Interviewer: The target is a bacterial MIP18 family-like domain-containing protein.

Target sequence: MDQNDPKADIIEALKQVYDPEIPVNIHDLGLIYDIDVDDGGKARILMTLTAPACPVAGILPGQVEQAAKAVEGISDAEVELVWDPPWSQERMSEEARLQLGLM

Starting nanobody, numbered sequentially along the chain: QVQLQESGGGLEQPGGSLRLSCATSGVLSSHTPIGWYRQAPGKQRELVATFLSAYVIVYADFVEGRFTISRDNAKNTVYLQMNGLRPEDTAVYYCHARQFSADPTTAEDYWGQGTQVTVSS

Predicted starting complex, target first:
Amino acid sequence: MDQNDPKADIIEALKQVYDPEIPVNIHDLGLIYDIDVDDGGKARILMTLTAPACPVAGILPGQVEQAAKAVEGISDAEVELVWDPPWSQERMSEEARLQLGLM
Amino acid sequence: QVQLQESGGGLEQPGGSLRLSCATSGVLSSHTPIGWYRQAPGKQRELVATFLSAYVIVYADFVEGRFTISRDNAKNTVYLQMNGLRPEDTAVYYCHARQFSADPTTAEDYWGQGTQVTVSS
């Protein structure tokens, strides 16, 4: 019975969070590097941004935290912003590439 | 109505350089992806380089650092600097913009008429 998958539920929630400049959700854009949920329902999310110089992109970690906290079974969420490895275009999903007209 | 007009194509020798220009008119959002595609005879049109945003650029793998996309917002112009040209770069080069609606699943594509680049073999 694979009925209780909190990582998958978080991923679905993050598909509703969009990059402020690129019209693609942050999961399909490849901004989420890792998701871990402990036994107590605390999520730890490792993420990056497409460009460190973008002044509005800094709102994303807070949005990710709120989206993860809204998932049933998640008691708390902690988001860590990292720059290594830096984001690259190879991280975009096929869906993102199609949506952006790159294919 | 968005309109795109390419210029700057021509005939070059291998290793040569060309600079393509795309003049834009009409209403484009500041987040509209805009860039360059190419199509060689008998082949499918393929991405060369595009802005995804003011801060993010995507290049096709075959560019291999030879081409650089840039823009001058005051002139509403996007450029493609092409260096190290090879015969396989011979194609019609098109400017392209993909304008999203408020619903990001809905978009319109705008294409220029194209400019020919020919690199002798």
């Amino acid at each position: 019975m694979d009925q209780n998958d909190p990582k998958a539920d978080i991923i679905e929630a993050l598909k509703q969070v969009y990059d402020p400049e690129i019209p693609v959700n942050i999961h399909d854009l490849g901004l989420i590097y890792d998701i871990d949920v402990d036994d107590g329902g605390k999520a730890r999310i490792l993420m990056t941004l497409t460009a460190p110089a973008c002044p509005v992109a800094g709102i994303l970690p807070g949005q990710v935290e709120q989206a993860a906290k809204a998932v049933e079974g998640i008691s708390d969420a902690e988001v860590e912003l990292v720059w290594d490895p830096p984001w690259s275009q190879e991280r975009m999903s096929e869906e993102a590439r199609l949506q952006l007209g790159l294919m | 109505q968005v309109q795109l007009q390419e210029s700057g194509g021509g005939l070059e020798q291998p290793g040569g350089s060309l600079r393509l220009s795309c003049a834009t008119s009409g209403v484009l959002s500041s987040h509209t992806p805009i860039g360059w595609y190419r199509q060689a005879p008998g082949k499918q049109r393929e991405l060369v380089a595009t802005f995804l945003s003011a801060y993010v650029i995507v290049y096709a793998d075959f560019v291999e650092g030879r081409f650089t996309i840039s823009r001058d917002n005051a002139k509403n112009t996007v450029y493609l600097q092409m260096n190290g040209l090879r015969p396989e770069d011979t194609a019609v080069y098109y400017c392209h913009a993909r304008q999203f609606s408020a619903d990001p699943t809905t978009a319109e594509d705008y294409w220029g008429q194209g400019t020919q680049v020919t690199v002798s073999s």

Designer: The structures and outcomes here all come from prediction, and no binding has been measured.

Interviewer: What does Phe100Trp, in the binder's CDR3, do?

Designer: Predicted affinity decreases sharply. Phe100 rests against the target's Pro23, Gln99 and Leu100, whereas with tryptophan the nanobody has no reliable placement on the target. The larger ring may not fit that space.

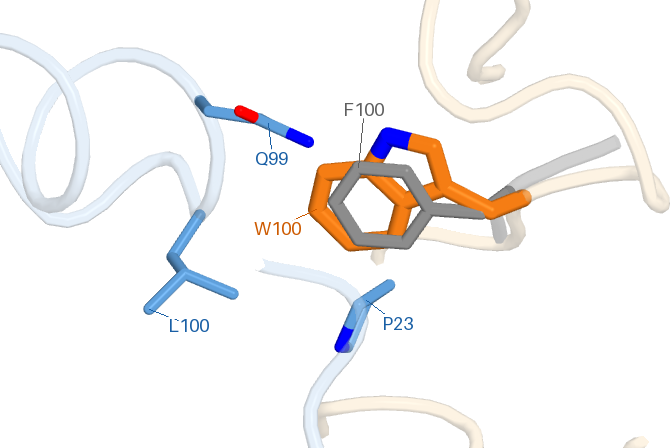
Phe100Trp laid onto the earlier design's pose, with the old side chain gray, the new one orange, and target Pro23, Gln99 and Leu100 blue. Each close-up shows one of several predicted models, with close polar atoms joined by dashes; the text counts only contacts that most of the models share.

Interviewer: And Val58His, in CDR2?

Designer: There is a large decrease in predicted affinity. Valine lies against the target's Gln89, and histidine leaves the binding arrangement uncertain. A polar ring may be a poor match for the nearby hydrophobic target residues Met92 and Leu102.

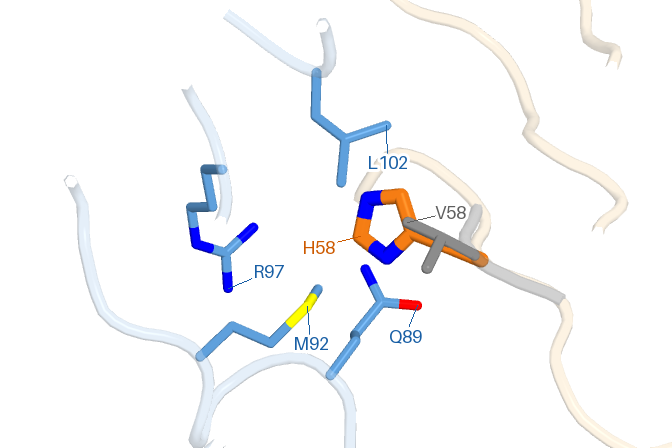
Val58His laid onto the earlier design's pose, with target Gln89, Met92, Arg97 and Leu102.

Interviewer: How does Tyr55Asp fare in the same loop?

Designer: Predicted affinity is about the same, so the starting design remains the running best. Tyrosine covers the target's Glu21, Ala53, Cys54 and Pro55. Aspartate gives that up and puts a negative charge near Glu21. Both changes sound costly, so the contacts don't explain the tolerance.

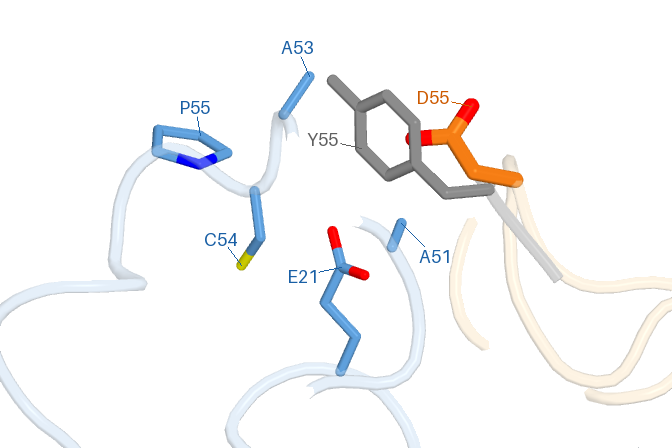
Tyr55Asp with target Glu21, Ala51, Ala53, Cys54 and Pro55.

Interviewer: What about Val58Asn?

Designer: Predicted affinity decreases steeply. Valine's contact with target Gln89 gives way to a complex that cannot be modelled with confidence. Asparagine is close to valine in size, so this result and the histidine one suggest that polarity is the problem.

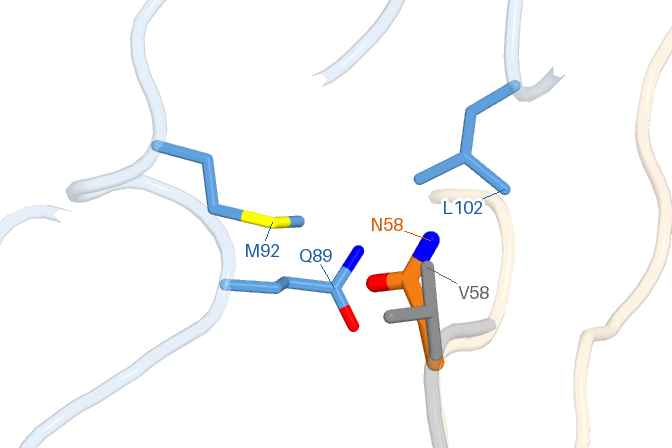
Val58Asn laid onto the earlier design's pose, with target Gln89, Met92 and Leu102.

Interviewer: Suppose His31Arg in CDR1, Val58Ala, and Ala102Gly in CDR3 come together.

Designer: That variant decreases predicted affinity. Arg31 still lies against target Glu21 but lacks histidine's hydrogen bond to its backbone. Ala58 only grazes target Gln89, and binder position 102 has no consistent contact either way. CDR3 also loosens: Arg98 and Pro104 lose interactions with target Gln99, and Phe100 leaves target Leu100. This variant alone cannot say which edit is responsible.

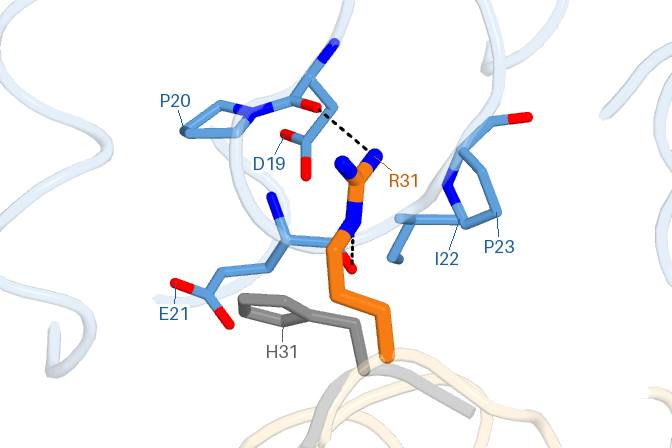
His31Arg with target Asp19, Pro20, Glu21, Ile22 and Pro23.

Interviewer: And His31Arg by itself?

Designer: Predicted affinity increases, making this the running best. The contacts show no gain: arginine stays against target Glu21 without the backbone hydrogen bond, and binder Arg98 no longer rests on target Gln99. A positive charge may suit a target loop carrying Asp19 and Glu21. The previous decrease probably involves Val58Ala, Ala102Gly or the way the edits combine.

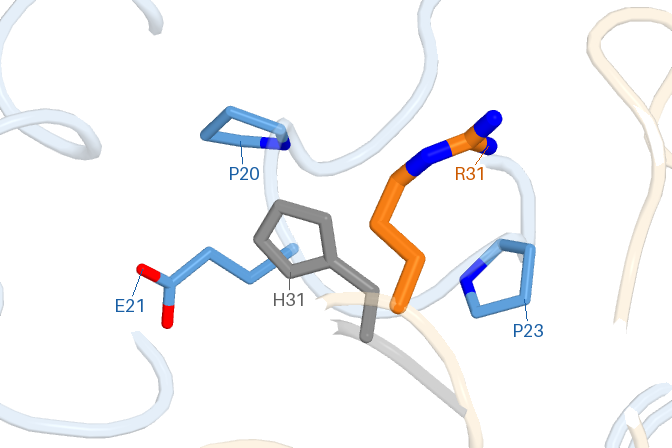
His31Arg with target Pro20, Glu21 and Pro23.

Interviewer: With Arg31 carried forward, what comes of Ser53Gly and Ile57Pro in CDR2, plus Gln99Asp in CDR3?

Designer: A large decrease in predicted affinity follows, and no dependable complex emerges. Beforehand, Ser53 only brushes target Glu21 and Ile22, Ile57 brushes target Gln89, and the binder's Gln99 has no stable partner. Glycine and proline could reshape CDR2, and aspartate adds a charge, but their effects cannot be separated.

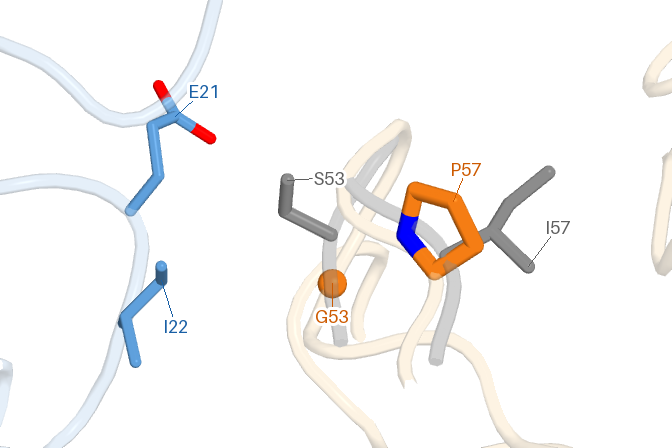
Ser53Gly and Ile57Pro with target Glu21 and Ile22.

Interviewer: What happens with Val58Phe?

Designer: Predicted affinity decreases. The ring keeps valine's contact with target Gln89 and also reaches Met92 and Leu102. That looks like a good hydrophobic match, so the contacts don't account for the result.

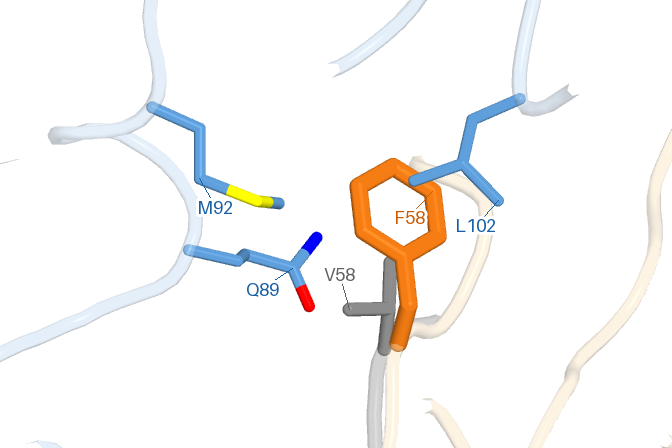
Val58Phe with target Gln89, Met92 and Leu102.

Interviewer: How about Phe100Leu?

Designer: It decreases predicted affinity. Leucine keeps target Pro23 but no longer reaches Gln99 or Leu100. Binder Pro104 also loses its hold on target Tyr18 and Gln99, and binder Val56 leaves target Thr50. Taken with tryptophan, this suggests phenylalanine has the size and shape to bridge the Pro23 loop and the Leu100 helix.

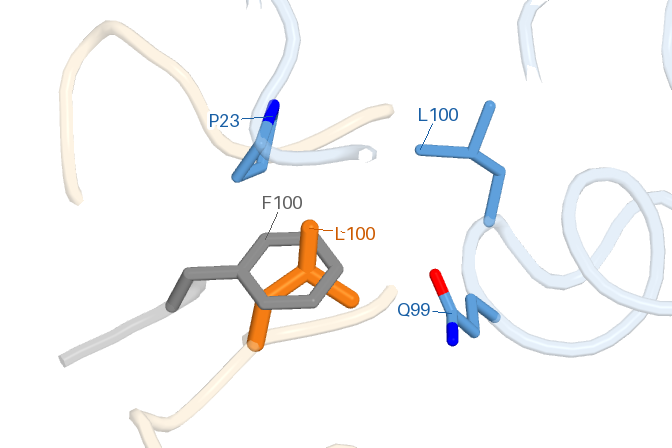
Phe100Leu with target Pro23, Gln99 and Leu100.

Interviewer: What is the effect of Leu28Ile, in CDR1?

Designer: Predicted affinity is essentially unchanged, and the edit is not kept. Neither side chain makes lasting contact with the target, so swapping these similar residues presumably alters little.

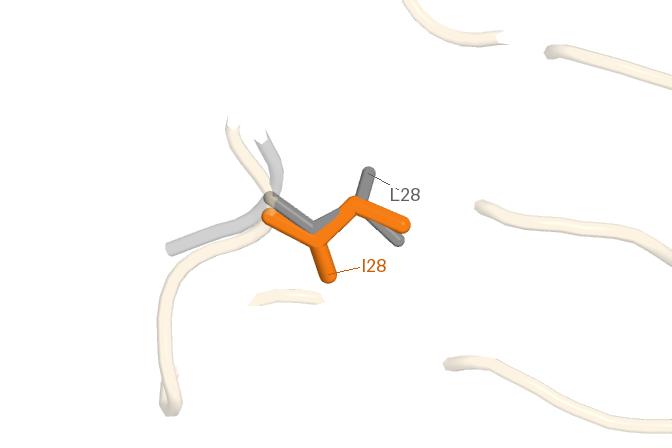
Leu28Ile, with no target residue close enough to be drawn.

Interviewer: And Ser53Arg?

Designer: Predicted affinity decreases greatly. Serine sits lightly against target Glu21 and Ile22, while the arginine variant finds no convincing way to dock. Even with an acidic neighbour, there may be too little room for such a long side chain.

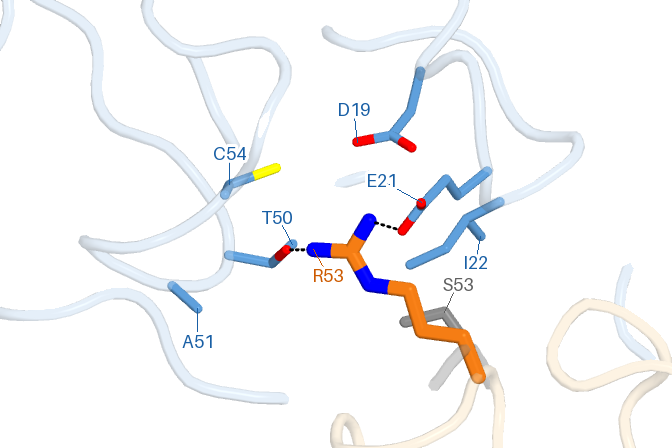
Ser53Arg with target Asp19, Glu21, Ile22, Thr50, Ala51 and Cys54.

Interviewer: Where does Pro104Asp, in CDR3, lead?

Designer: To an increase in predicted affinity, and it joins Arg31 in the running best. Proline touches target Tyr18 and makes a backbone hydrogen bond to target Gln99. Aspartate loses that bond but lies against both Tyr18 and Pro23. Binder Phe100 leaves target Leu100, while Arg31 gains contact with Pro23 and a hydrogen bond to the backbone of target Asp19. Removing the rigid proline may let the binder settle more closely on this target loop.

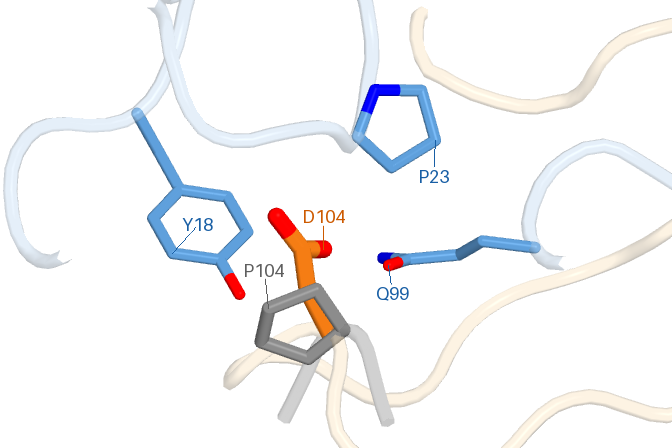
Pro104Asp with target Tyr18, Pro23 and Gln99.

Interviewer: What does Val58Phe do on this background?

Designer: Predicted affinity decreases again. As before, phenylalanine adds target Met92 and Leu102 to valine's Gln89 contact. Touching more of the target is evidently not enough in these predictions.

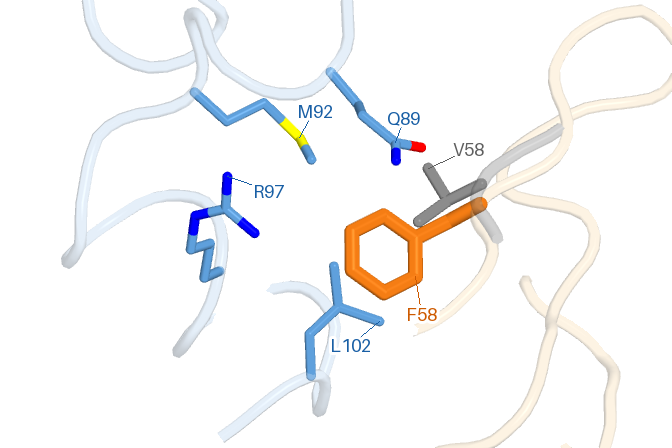
Val58Phe with target Gln89, Met92, Arg97 and Leu102.

Interviewer: And Thr50Trp, in the binder's CDR2?

Designer: The decrease in predicted affinity is large. Threonine scarcely meets target Leu102, whereas tryptophan presses against it and hydrogen bonds to the backbone of target Leu100. Binder Val58 also reaches Leu102. However, binder Leu47 and Leu52 both lose Leu102, and Leu52 loses target Met92 too. The bulky ring seems to displace better hydrophobic packing than it supplies.

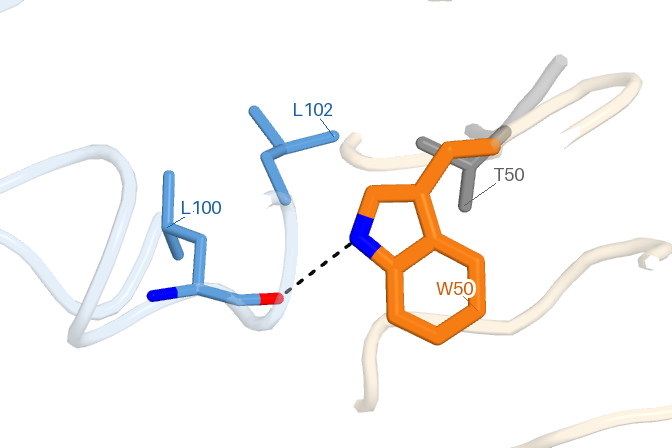
Binder Thr50Trp with target Leu100 and Leu102.

Interviewer: How does Arg31Tyr compare?

Designer: Predicted affinity decreases. In the running best, arginine hydrogen bonds to the backbone of target Asp19 and Pro20 and lies along Glu21 and Pro23. Tyrosine keeps only Glu21. Binder Phe100 regains target Leu100, but Asp104 loses target Tyr18. Arginine's reach, charge and multiple hydrogen bond donors probably suit this loop better than either tyrosine or histidine.

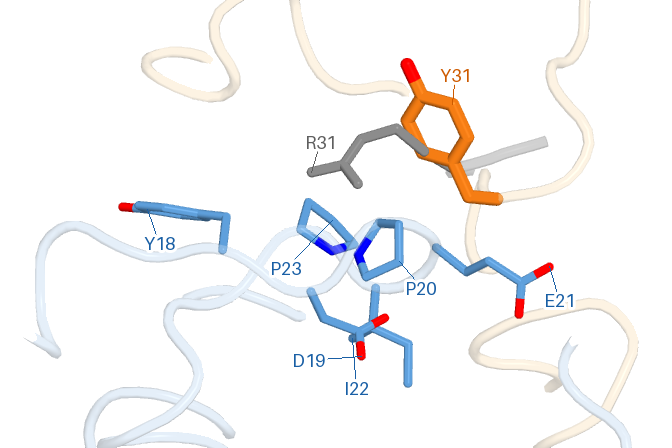
Arg31Tyr with target Tyr18, Asp19, Pro20, Glu21, Ile22 and Pro23.

Interviewer: What about Ser53Ala?

Designer: Predicted affinity holds steady, so serine stays. Alanine keeps the contact with target Glu21 and adds Ile22. Binder Val58 gains target Leu102, while Tyr55 loses target Cys54 and Pro55. Small size seems to matter more here than serine's hydroxyl.

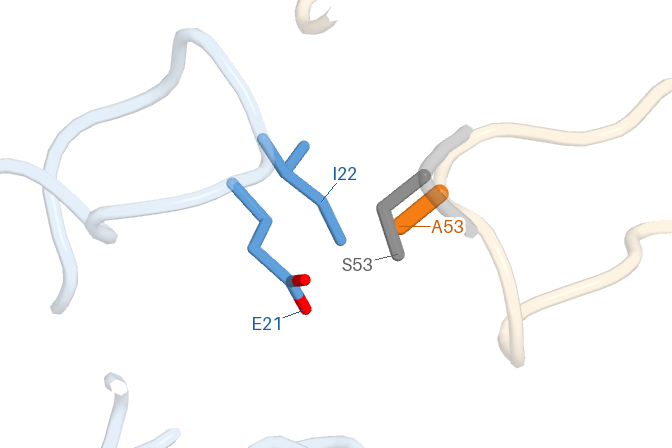
Ser53Ala with target Glu21 and Ile22.

Interviewer: What if Pro33Leu in CDR1 is combined with Ile57Pro and Val58Phe?

Designer: Predicted affinity increases, and all three edits enter the running best. Pro33 hardly reaches target Pro23 and Leu100, but leucine fits against both. Phe58 extends from target Gln89 to Met92, Arg97 and Leu102, while Pro57, like isoleucine, only skims Gln89. Binder Arg31 trades its Glu21 contact for a hydrogen bond to the backbone of target Ile22, and Phe100 regains Leu100. Binder Leu52 loses Leu100, and Tyr55 loses target Cys54.

Leu33 may fill a hydrophobic gap, and Pro57 may change how the ring next to it sits, but neither is isolated. Since Val58Phe alone decreases predicted affinity, the credit belongs to the combination.

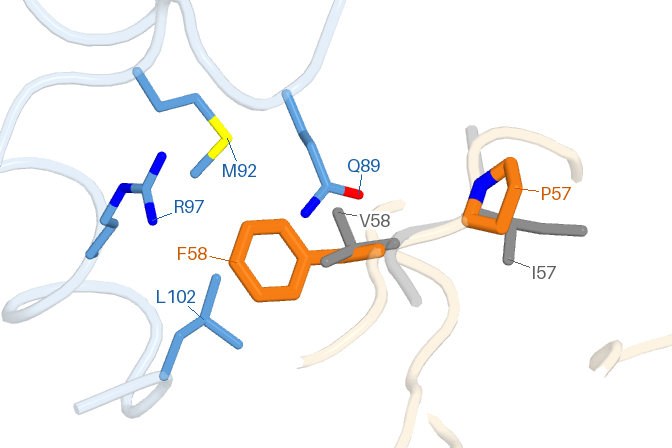
Val58Phe and Ile57Pro with target Gln89, Met92, Arg97 and Leu102.

Interviewer: From there, what do Leu33Ile, Leu52Tyr and Pro57Gly do together?

Designer: They decrease predicted affinity sharply, leaving no trustworthy model of the complex. Beforehand, Leu33 sits on target Pro23 and Leu100, Leu52 in CDR2 sits on target Ile22 and Met92, and Pro57 skims Gln89. Different branching, a bulkier ring or a looser backbone could each disturb the fit, and this variant cannot distinguish them.

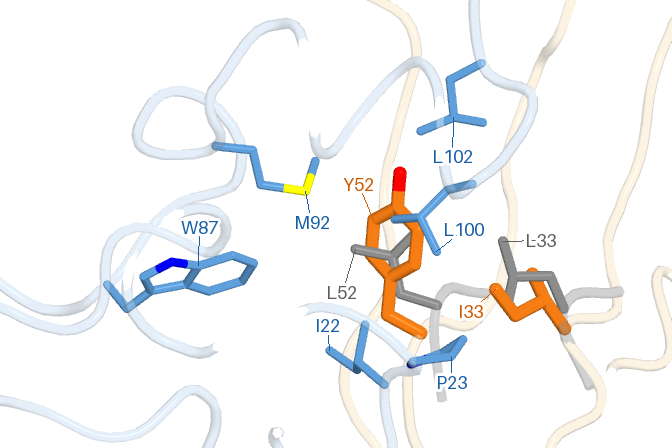
Leu52Tyr and Leu33Ile with target Ile22, Pro23, Trp87, Met92, Leu100 and Leu102.

Interviewer: And Ser53Asn?

Designer: Predicted affinity decreases. Serine touches target Ile22, and asparagine keeps that while adding packing and a hydrogen bond with Glu21. Those gains don't explain the outcome, but crowding would fit the pattern: alanine is tolerated, asparagine is costly, and arginine much more so.

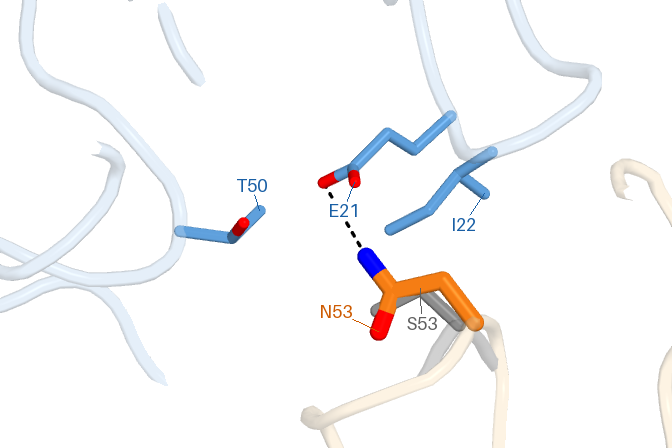
Ser53Asn with target Glu21, Ile22 and Thr50.

Interviewer: Which design is best overall?

Designer: The one carrying His31Arg, Pro33Leu, Ile57Pro, Val58Phe and Pro104Asp. Its interface is modelled confidently, and predicted affinity shows a large increase over the start.

Final sequence: QVQLQESGGGLEQPGGSLRLSCATSGVLSSRTLIGWYRQAPGKQRELVATFLSAYVPFYADFVEGRFTISRDNAKNTVYLQMNGLRPEDTAVYYCHARQFSADDTTAEDYWGQGTQVTVSS

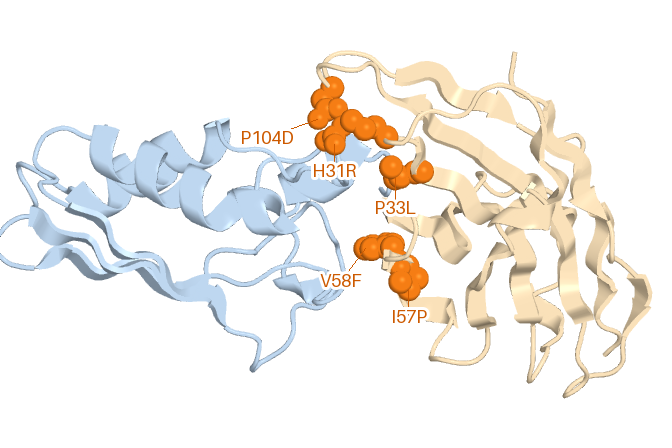
The whole final complex, with the target pale blue, the binder pale orange, and side chains that differ from the start as orange spheres.

Interviewer: So what does this target want from a binder?

Designer: Along the target loop from Tyr18 to Pro23, the predictions favor arginine at binder position 31, donating hydrogen bonds to the backbone, and aspartate over proline at 104. Between target Pro23 and Leu100 they favor phenylalanine at 100, joined in the best design by leucine at 33.

The modelled interface also rests on hydrophobic binder side chains: Leu52 on target Ile22 and Met92, Val56 on target Thr50 and Trp87, and framework Leu47 on target Leu102. Binder Tyr37 hydrogen bonds to the backbone of target Gly101, and the backbone of binder Tyr59 bonds to target Gln89. Position 58 is best kept nonpolar, with phenylalanine favored only in the company of Leu33 and Pro57. Position 53 should stay small, as serine or alanine.

The predictions disfavor tryptophan at binder positions 50 and 100, leucine at 100, tyrosine at 31, histidine or asparagine at 58, and longer side chains at 53. They also caution against judging an edit by its new contacts alone, since added packing or a hydrogen bond can accompany a decrease in predicted affinity.